Student: The target is liver-type fatty acid-binding protein, a small carrier of lipids inside cells. Where does this antibody Fv sit on it?

Target sequence: MAFNGKYELQSQENLEAFMKAIGFPDDLIQKGKDVKSVTEFVQNGNHFVVTTTSGPRVQRNEFTVGEEAELETMTGEKIKTTVNLVDGKLVANLKGVTSVTEVSGDLLIDVLTLNDIVFKRTSKRI

Starting design: VH: EVQLVQSGAEVKKPGASVKVSCKASGYTYFMYLIHWVRQAPGQGLEWIGGIEPELDFTIYRRKFQGRVTMTADTSTSTVYMELSSLRSEDTAVYYCARNFLGALEYWGQGTLVTVSS VL: DVQVTQSPSSLSASVGDRVTITCRSSQSYNPSDGNNFLSWYLHKPGKAPQLLIYEVSKRASGVPDRFSGSGSGTDFTLTISSLQPEDFATYYCMQNYNGRYTFGQGTKVEIK

Backbone model:
């Protein structure tokens, strides 16, 4: 229940370094800095439906904590992984990217780690 | 698993245009870049260009600048490559492919375009 | 534009052989974070290309250990440690320089 709600993206730390590490060209990275997105969590116990809308593009992931699920990565790849709940945080490995997601007050905080690059997204409950 | 499904084979006359579609399964949360690559008979792979539909971003190999146009319909998760002023040397199998860590991991099945008089 | 040259253009080999293919790029790509976007592909007639190696040396999902990549700067190598019957194909390297892709001309690996 702690994750339930809609969150609008407010800030992104290290976006440019992260996008370079995943192989995106500089002109595309600059265009991506201002992308607006809204993420909705529907949590029922350990079951989650997470929907992210960026303009007309919609990504929906459904999983139960501790059970293997097929999730779509941010590059559109579908992978089988397990999302775990560790100290109130959702933790997953997505093909070399470690994702840690938590709620702190009104804030949804996503930390994505690839190699030594730590990309942090902060969204606010709306 | 990501799937890219392309439109069927085309036969065209010189001077015409062809428009090949590539439909991606599912939606993505972040931007992704779809590239087009072709192979003419007896030739190697040749990159044509790429598109990121959500950001109105295209990048074309200079050789194709002015003859190629890439567009998208984001409501159907479909990208298009249109090649105009076709010549016999444009006869090739055309592939769409999705970016993965600077490489092309997921490929469409290919679309044969035959240009003959 | 970046030029990419493969060597050899073709080779004949037997099952079990060690095969080495080289790729030379006209320009070194080394972004500030140290990544190099050099990749290797396998291509058989009538099928889509298959990614084997990305970022010089990392195997793509499902690619057997017999495939390995190495190299730095402008010189890169794909090695197949023990050639199998399904490995007879054409191999391409591809350099990604800031979103612009250049394939090598290909190396055809044929059964001896």
């Amino acid at each position: 229940m702690a994750f339930n709600g809609k969150y609008e993206l407010q800030s992104q730390e290290n976006l440019e370094a992260f996008m370079k590490a995943i192989g995106f060209p500089d002109d595309l990275i600059q265009k991506g800095k201002d992308v607006k997105s809204v993420t909705e969590f529907v949590q029922n116990g350990n079951h989650f439906v997470v929907t992210t809308t960026s303009g007309p593009r919609v990504q929906r992931n459904e999983f139960t904590v501790g059970e293997e699920a097929e999730l779509e990565t941010m590059t559109g790849e579908k992978i089988k992984t397990t999302v775990n709940l560790v100290d109130g945080k959702l933790v997953a490995n997505l093909k070399g990217v470690t994702s840690v997601t938590e709620v702190s007050g009104d804030l949804l905080i996503d930390v994505l780690t690839l190699n030594d690059i730590v990309f942090k997204r902060t969204s606010k409950r709306i | 698993e990501v799937q890219l499904v392309q439109s069927g084979a085309e036969v065209k006359k010189p001077g015409a245009s062809v428009k090949v579609s590539c439909k991606a399964s599912g939606y993505t949360y972040f931007m992704y870049l779809i590239h087009w690559v072709r192979q003419a008979p007896g030739q190697g792979l040749e990159w044509i260009g790429g598109i990121e539909p959500e950001l109105d971003f295209t990048i074309y190999r200079r050789k194709f600048q002015g003859r190629v146009t890439m567009t998208a319909d984001t409501s159907t998760s479909t990208v298009y490559m249109e090649l105009s002023s076709l010549r016999s040397e444009d006869t090739a199998v055309y592939y769409c492919a999705r970016n993965f860590l600077g490489a092309l991991e997921y490929w469409g099945q290919g679309t044969l375009v035959t240009v003959s008089s | 534009d970046v030029q990419v040259t493969q060597s050899p253009s073709s080779l004949s080999a037997s099952v079990g052989d060690r095969v080495t293919i080289t790729c030379r790029s006209s320009q070194s790509y080394n972004p500030s974070d140290g990544n190099n976007f050099l990749s290797w592909y396998l291509h058989k007639p009538g099928k889509a290309p298959q990614l084997l190696i990305y970022e010089v040396s990392k195997r793509a999902s499902g690619v057997p250990d017999r495939f390995s990549g190495s190299g730095s700067g402008t010189d890169f190598t794909l090695t197949i440690s023990s050639l199998q019957p399904e490995d007879f194909a054409t191999y391409y390297c591809m350099q990604n320089y800031n979103g612009r892709y250049t394939f090598g001309q290909g190396t055809k690996v044929e059964i001896k």

Tutor: It covers a helix, loop and helix segment, along with nearby strands and their connecting loops. None of these binders has been made or assayed, so all structures and outcomes are predictions. Residues are numbered sequentially along each chain, not by an antibody scheme.

Student: What happens with heavy-chain F57R + light-chain E55F?

Tutor: That variant ranks far worse than the start. Heavy-chain F57, in CDR-H2, lies against target P25, D27, L28 and K31, while light-chain E55, in CDR-L2, only grazes target A21. The variant has no reliable pose. Losing the well-packed ring is a plausible cause, but the two mutations cannot be separated.

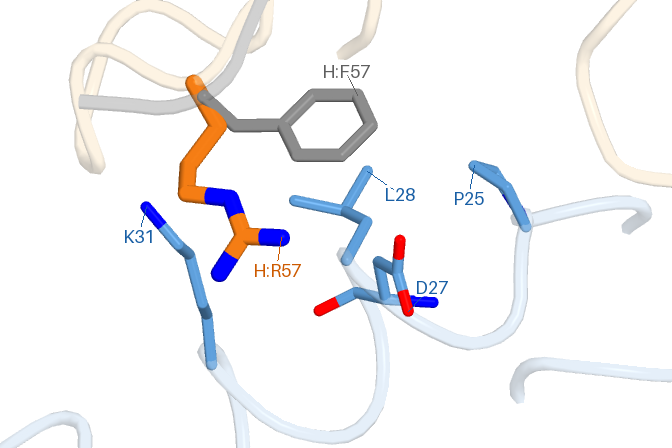
Heavy-chain F57R is laid onto the earlier design's pose, with the old side chain gray, the new one orange, and target P25, D27, L28 and K31 blue. These views use one predicted model apiece and draw its polar contacts as dashes; the text counts only contacts that most of the models share.

Student: And heavy-chain F57E alone?

Tutor: It underperforms in silico, and its placement is also too uncertain to read contacts from. Glutamate probably makes a poor substitute for a ring against nonpolar target P25 and L28, and target D27 may repel it. The start remains the working design.

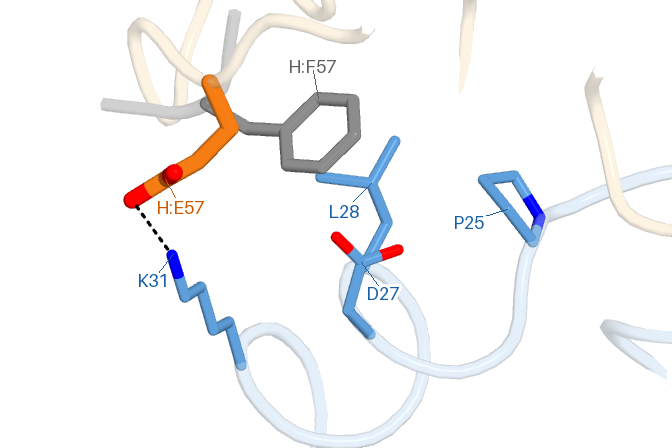
Heavy-chain F57E is shown with target P25, D27, L28 and K31.

Student: How about heavy-chain Y32S + N99Q?

Tutor: The pair gives a predicted gain and enters the working design. In CDR-H1, Y32 brushes target F24 and T75, and serine keeps only the faint touch on T75. In CDR-H3, N99 skims target I22, G23 and F24, whereas the longer glutamine hydrogen bonds to the backbone of G23.

Elsewhere, heavy-chain T28 trades its hydrogen bond to target E72 for a backbone-to-backbone bond with target G76, and heavy-chain R98 comes near the similarly charged target K95. Glutamine's reach may help, as may the room serine leaves, but neither can take the credit alone.

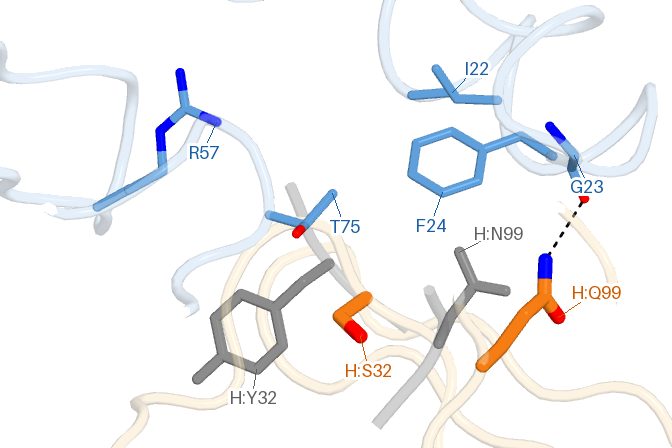
Heavy-chain Y32S + N99Q appears with target I22, G23, F24, R57 and T75.

Student: What does heavy-chain F57Y do?

Tutor: It ranks about level with the working design, so phenylalanine stays. Tyrosine keeps the packing against target P25, D27, L28 and K31 and adds a hydrogen bond to D27, while heavy-chain L33 loses contact with target P25. The ring seems to be what matters, with no net benefit from the hydroxyl.

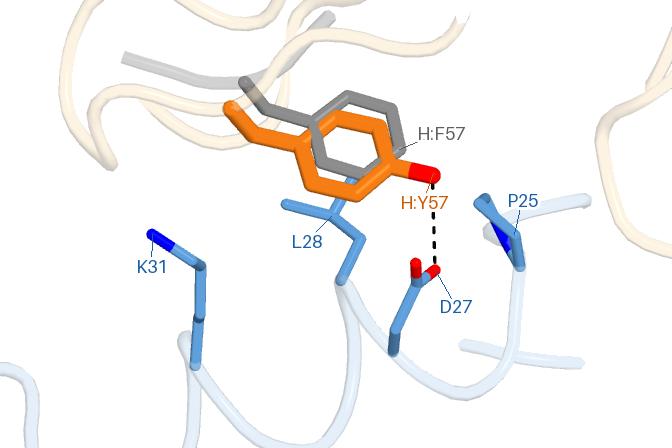
Target P25, D27, L28 and K31 are drawn around heavy-chain F57Y.

Student: And heavy-chain E54Y, in the same loop?

Tutor: The ranking hardly moves, and E54 is retained. The glutamate only just reaches target R57, while tyrosine rests on target P56. Swapping one modest contact for another apparently changes little.

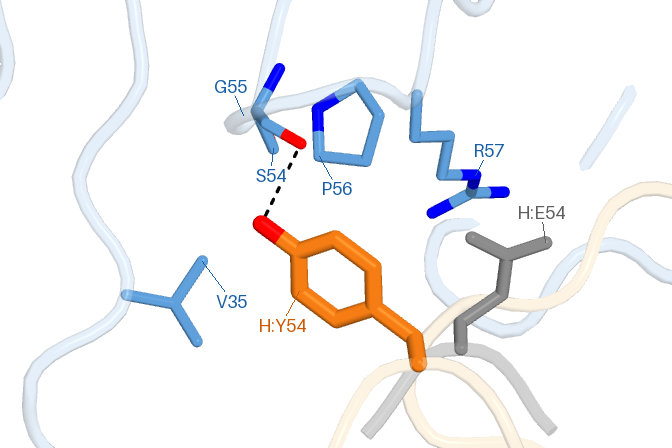
Heavy-chain E54Y is shown with target V35, S54, G55, P56 and R57.

Student: What about heavy-chain F57L + R98L?

Tutor: That is a predicted loss, and neither is kept. Of the target residues the ring covers, leucine holds only L28. In CDR-H3, R98 hydrogen bonds to target T75 and forms a salt bridge with target E77, despite lying near target K95. Leucine there makes no lasting contact.

Heavy-chain Y27 and T28 gain hydrogen bonds to the target backbone at T75 and G76, but heavy-chain L55 loses its backbone bond to target K31. Both mutations remove interactions that look useful, so either could be responsible.

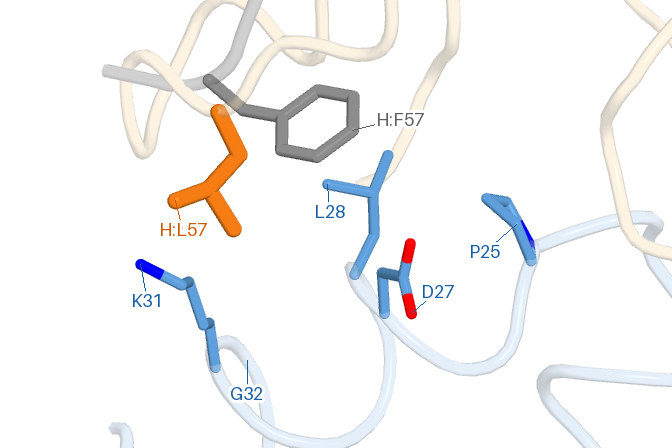
Heavy-chain F57L appears with target P25, D27, L28, K31 and G32.

Student: How does heavy-chain F30S fare?

Tutor: It outperforms the working design in silico and is carried forward. This CDR-H1 phenylalanine presses against target R57, which serine scarcely reaches, and heavy-chain L33 also loses its packing on target P25. Those contacts do not explain the gain. Perhaps a bulky ring is awkward here and a small polar group fits more easily.

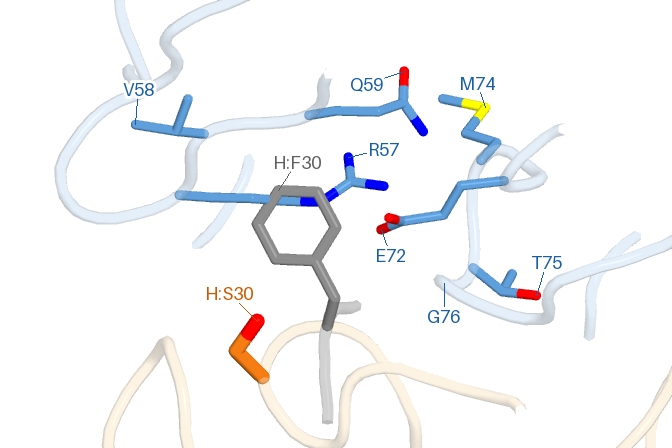
Heavy-chain F30S is drawn with target R57, V58, Q59, E72, M74, T75 and G76.

Student: What comes of heavy-chain D56Y?

Tutor: There is essentially no predicted change, so it is left out. Either residue at this CDR-H2 position hydrogen bonds to target K31 through its own backbone, which may explain why the side chain matters little. Light-chain N35 picks up packing on target A21, without evident benefit.

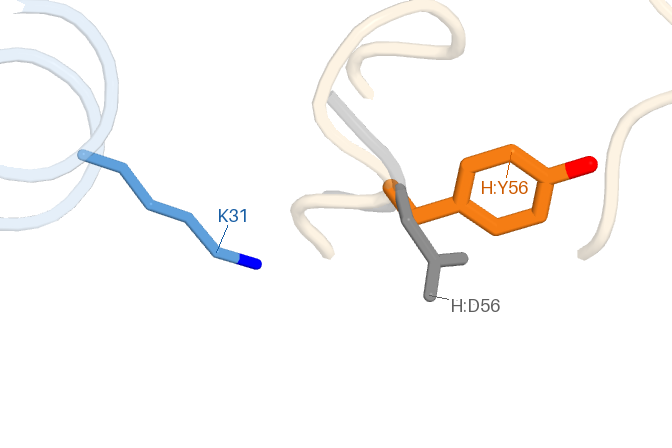
Heavy-chain D56Y is shown beside target K31.

Student: And heavy-chain G26R?

Tutor: It ranks worse, and glycine stays. G26, in CDR-H1, makes a backbone-to-backbone hydrogen bond with target K78, which arginine replaces with a salt bridge to target E70. Heavy-chain L33 regains target P25, while light-chain F37 loses target A21. Glycine can adopt backbone shapes that other residues resist, so the new salt bridge may come at the expense of the loop's fit.

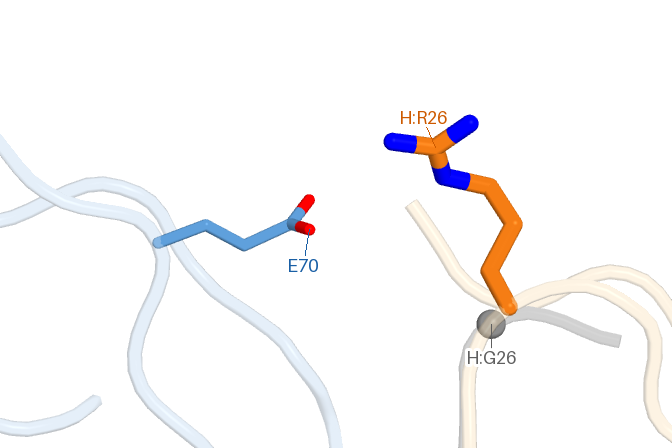
Heavy-chain G26R appears with target E70.

Student: What about heavy-chain F57M?

Tutor: Methionine underperforms in silico and is dropped. It still meets target D27, L28 and K31 but misses P25. Nearby, heavy-chain L55 comes off target L28 and heavy-chain D56 loses its backbone bond to target K31, although heavy-chain E54 gains a salt bridge to target R57. Since only tyrosine matches phenylalanine among the replacements, this patch seems to favor a flat aromatic ring over a side chain that is merely hydrophobic.

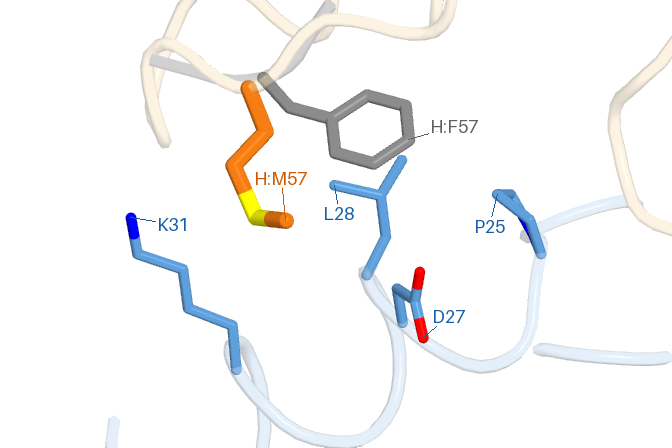
Heavy-chain F57M is drawn with target P25, D27, L28 and K31.

Student: How does light-chain N35R compare?

Tutor: It brings a predicted loss, leaving the working design unchanged. N35, in CDR-L1, lightly touches target K20 and A21. Arginine packs against A21, and the salt bridge between heavy-chain E54 and target R57 appears again, so the contacts offer no clear explanation. Added positive charge near target K20 is one possibility.

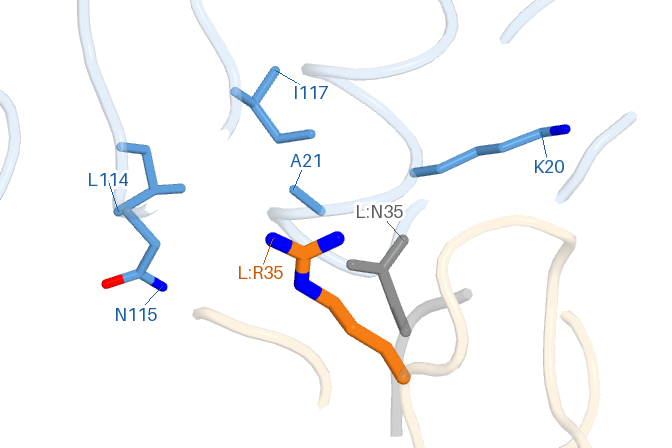
Light-chain N35R is shown with target K20, A21, L114, N115 and I117.

Student: What does heavy-chain Y29F do?

Tutor: It ranks better and joins the working design. This CDR-H1 tyrosine has no stable target contact, and phenylalanine merely grazes target R57. The larger changes are in its neighbors: heavy-chain S30 now hydrogen bonds to the backbone of target M74 and packs against target T75, and heavy-chain E54 forms its salt bridge with target R57. Removing the hydroxyl may let the loop settle differently, which would make the benefit indirect.

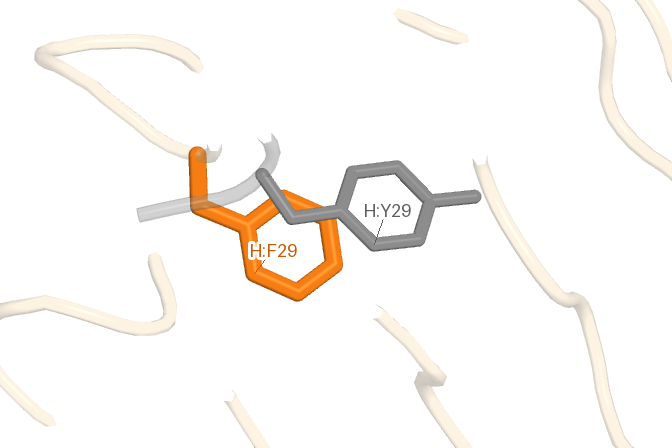
Heavy-chain Y29F is shown with no target residue close enough to be drawn.

Student: And light-chain N35D?

Tutor: The result is roughly a tie, so asparagine remains. Faint contacts with target K20 and A21 give way to equally faint ones with target A21 and N115. The position appears to tolerate a small neutral or acidic residue better than a long, positive one.

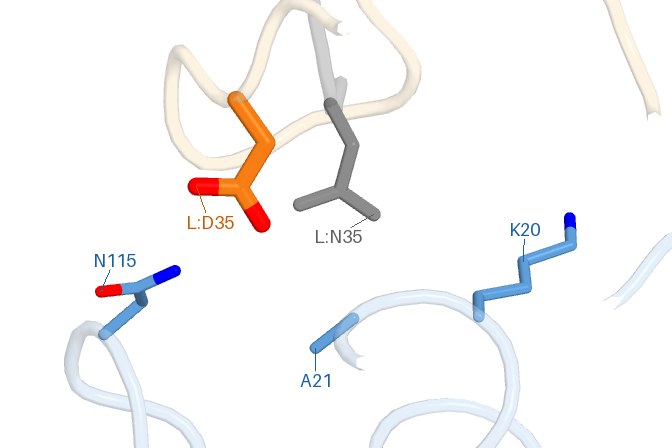
Light-chain N35D appears with target K20, A21 and N115.

Student: What happens with heavy-chain E54R + Y106R?

Tutor: The variant ranks worse than the working design. At heavy-chain position 54, arginine still packs against target R57, but two positive charges now meet in place of a salt bridge. In CDR-H3, Y106 packs against target E77 and hydrogen bonds to it, while arginine finds no steady partner despite its complementary charge. Repulsion and lost contact are both plausible costs, and their shares are unknown.

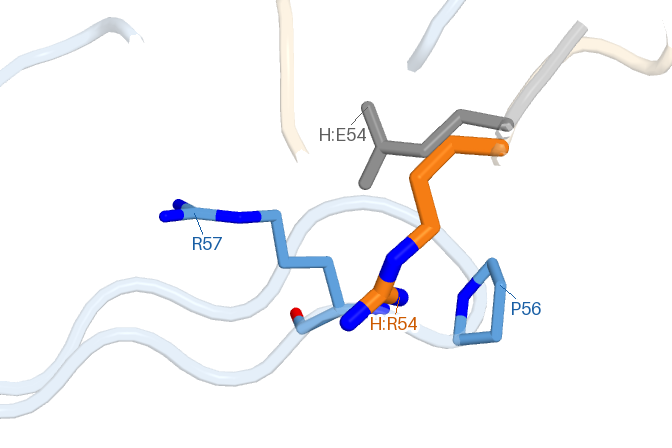
Heavy-chain E54R is drawn with target P56 and R57.

Student: Which design ranks best overall?

Tutor: The one carrying heavy-chain Y29F + F30S + Y32S + N99Q. It ranks far better than the start, and its interface is predicted with confidence.

Its sequence is: VH: EVQLVQSGAEVKKPGASVKVSCKASGYTFSMSLIHWVRQAPGQGLEWIGGIEPELDFTIYRRKFQGRVTMTADTSTSTVYMELSSLRSEDTAVYYCARQFLGALEYWGQGTLVTVSS VL: DVQVTQSPSSLSASVGDRVTITCRSSQSYNPSDGNNFLSWYLHKPGKAPQLLIYEVSKRASGVPDRFSGSGSGTDFTLTISSLQPEDFATYYCMQNYNGRYTFGQGTKVEIK

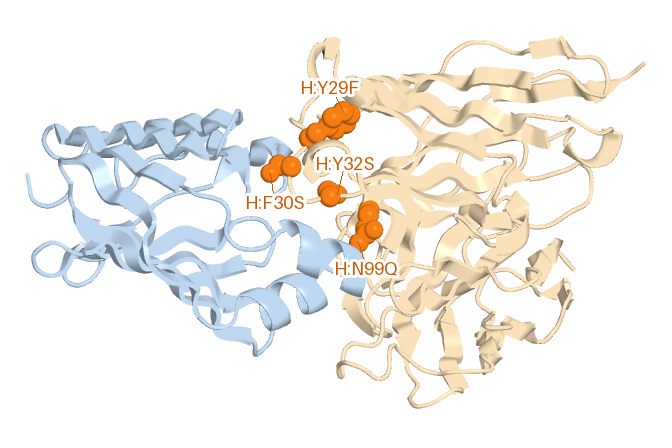
The whole final complex shows the target in pale blue and the binder in pale orange, with side chains that differ from the start as orange spheres.

Student: So what does this target want from a binder?

Tutor: On the helical side, the predictions favor an aromatic ring at heavy-chain 57, over target P25, D27 and L28, with heavy-chain L33 and L55 adding nonpolar packing on target L28. Heavy-chain Q99 bonds to the backbone of target G23, though its benefit is seen only together with heavy-chain S32. Light-chain F37 and N98 also contact this segment.

Toward the strands, they favor heavy-chain glycine at 26, phenylalanine at 29 and a small polar serine at 30. The best design also pairs heavy-chain E54 with target R57, and heavy-chain R98 and Y106 with target E77. Those preferences are less certain, since tyrosine is tolerated at 54 in an earlier working design and the other two change only in paired mutations.

The predictions argue against nonaromatic residues at heavy-chain 57, arginine at heavy-chain 26 or light-chain 35, and probably a positive charge facing target R57. They favor preserving ring packing and backbone hydrogen bonds, as an extra salt bridge or side-chain hydrogen bond does not reliably improve a variant's rank.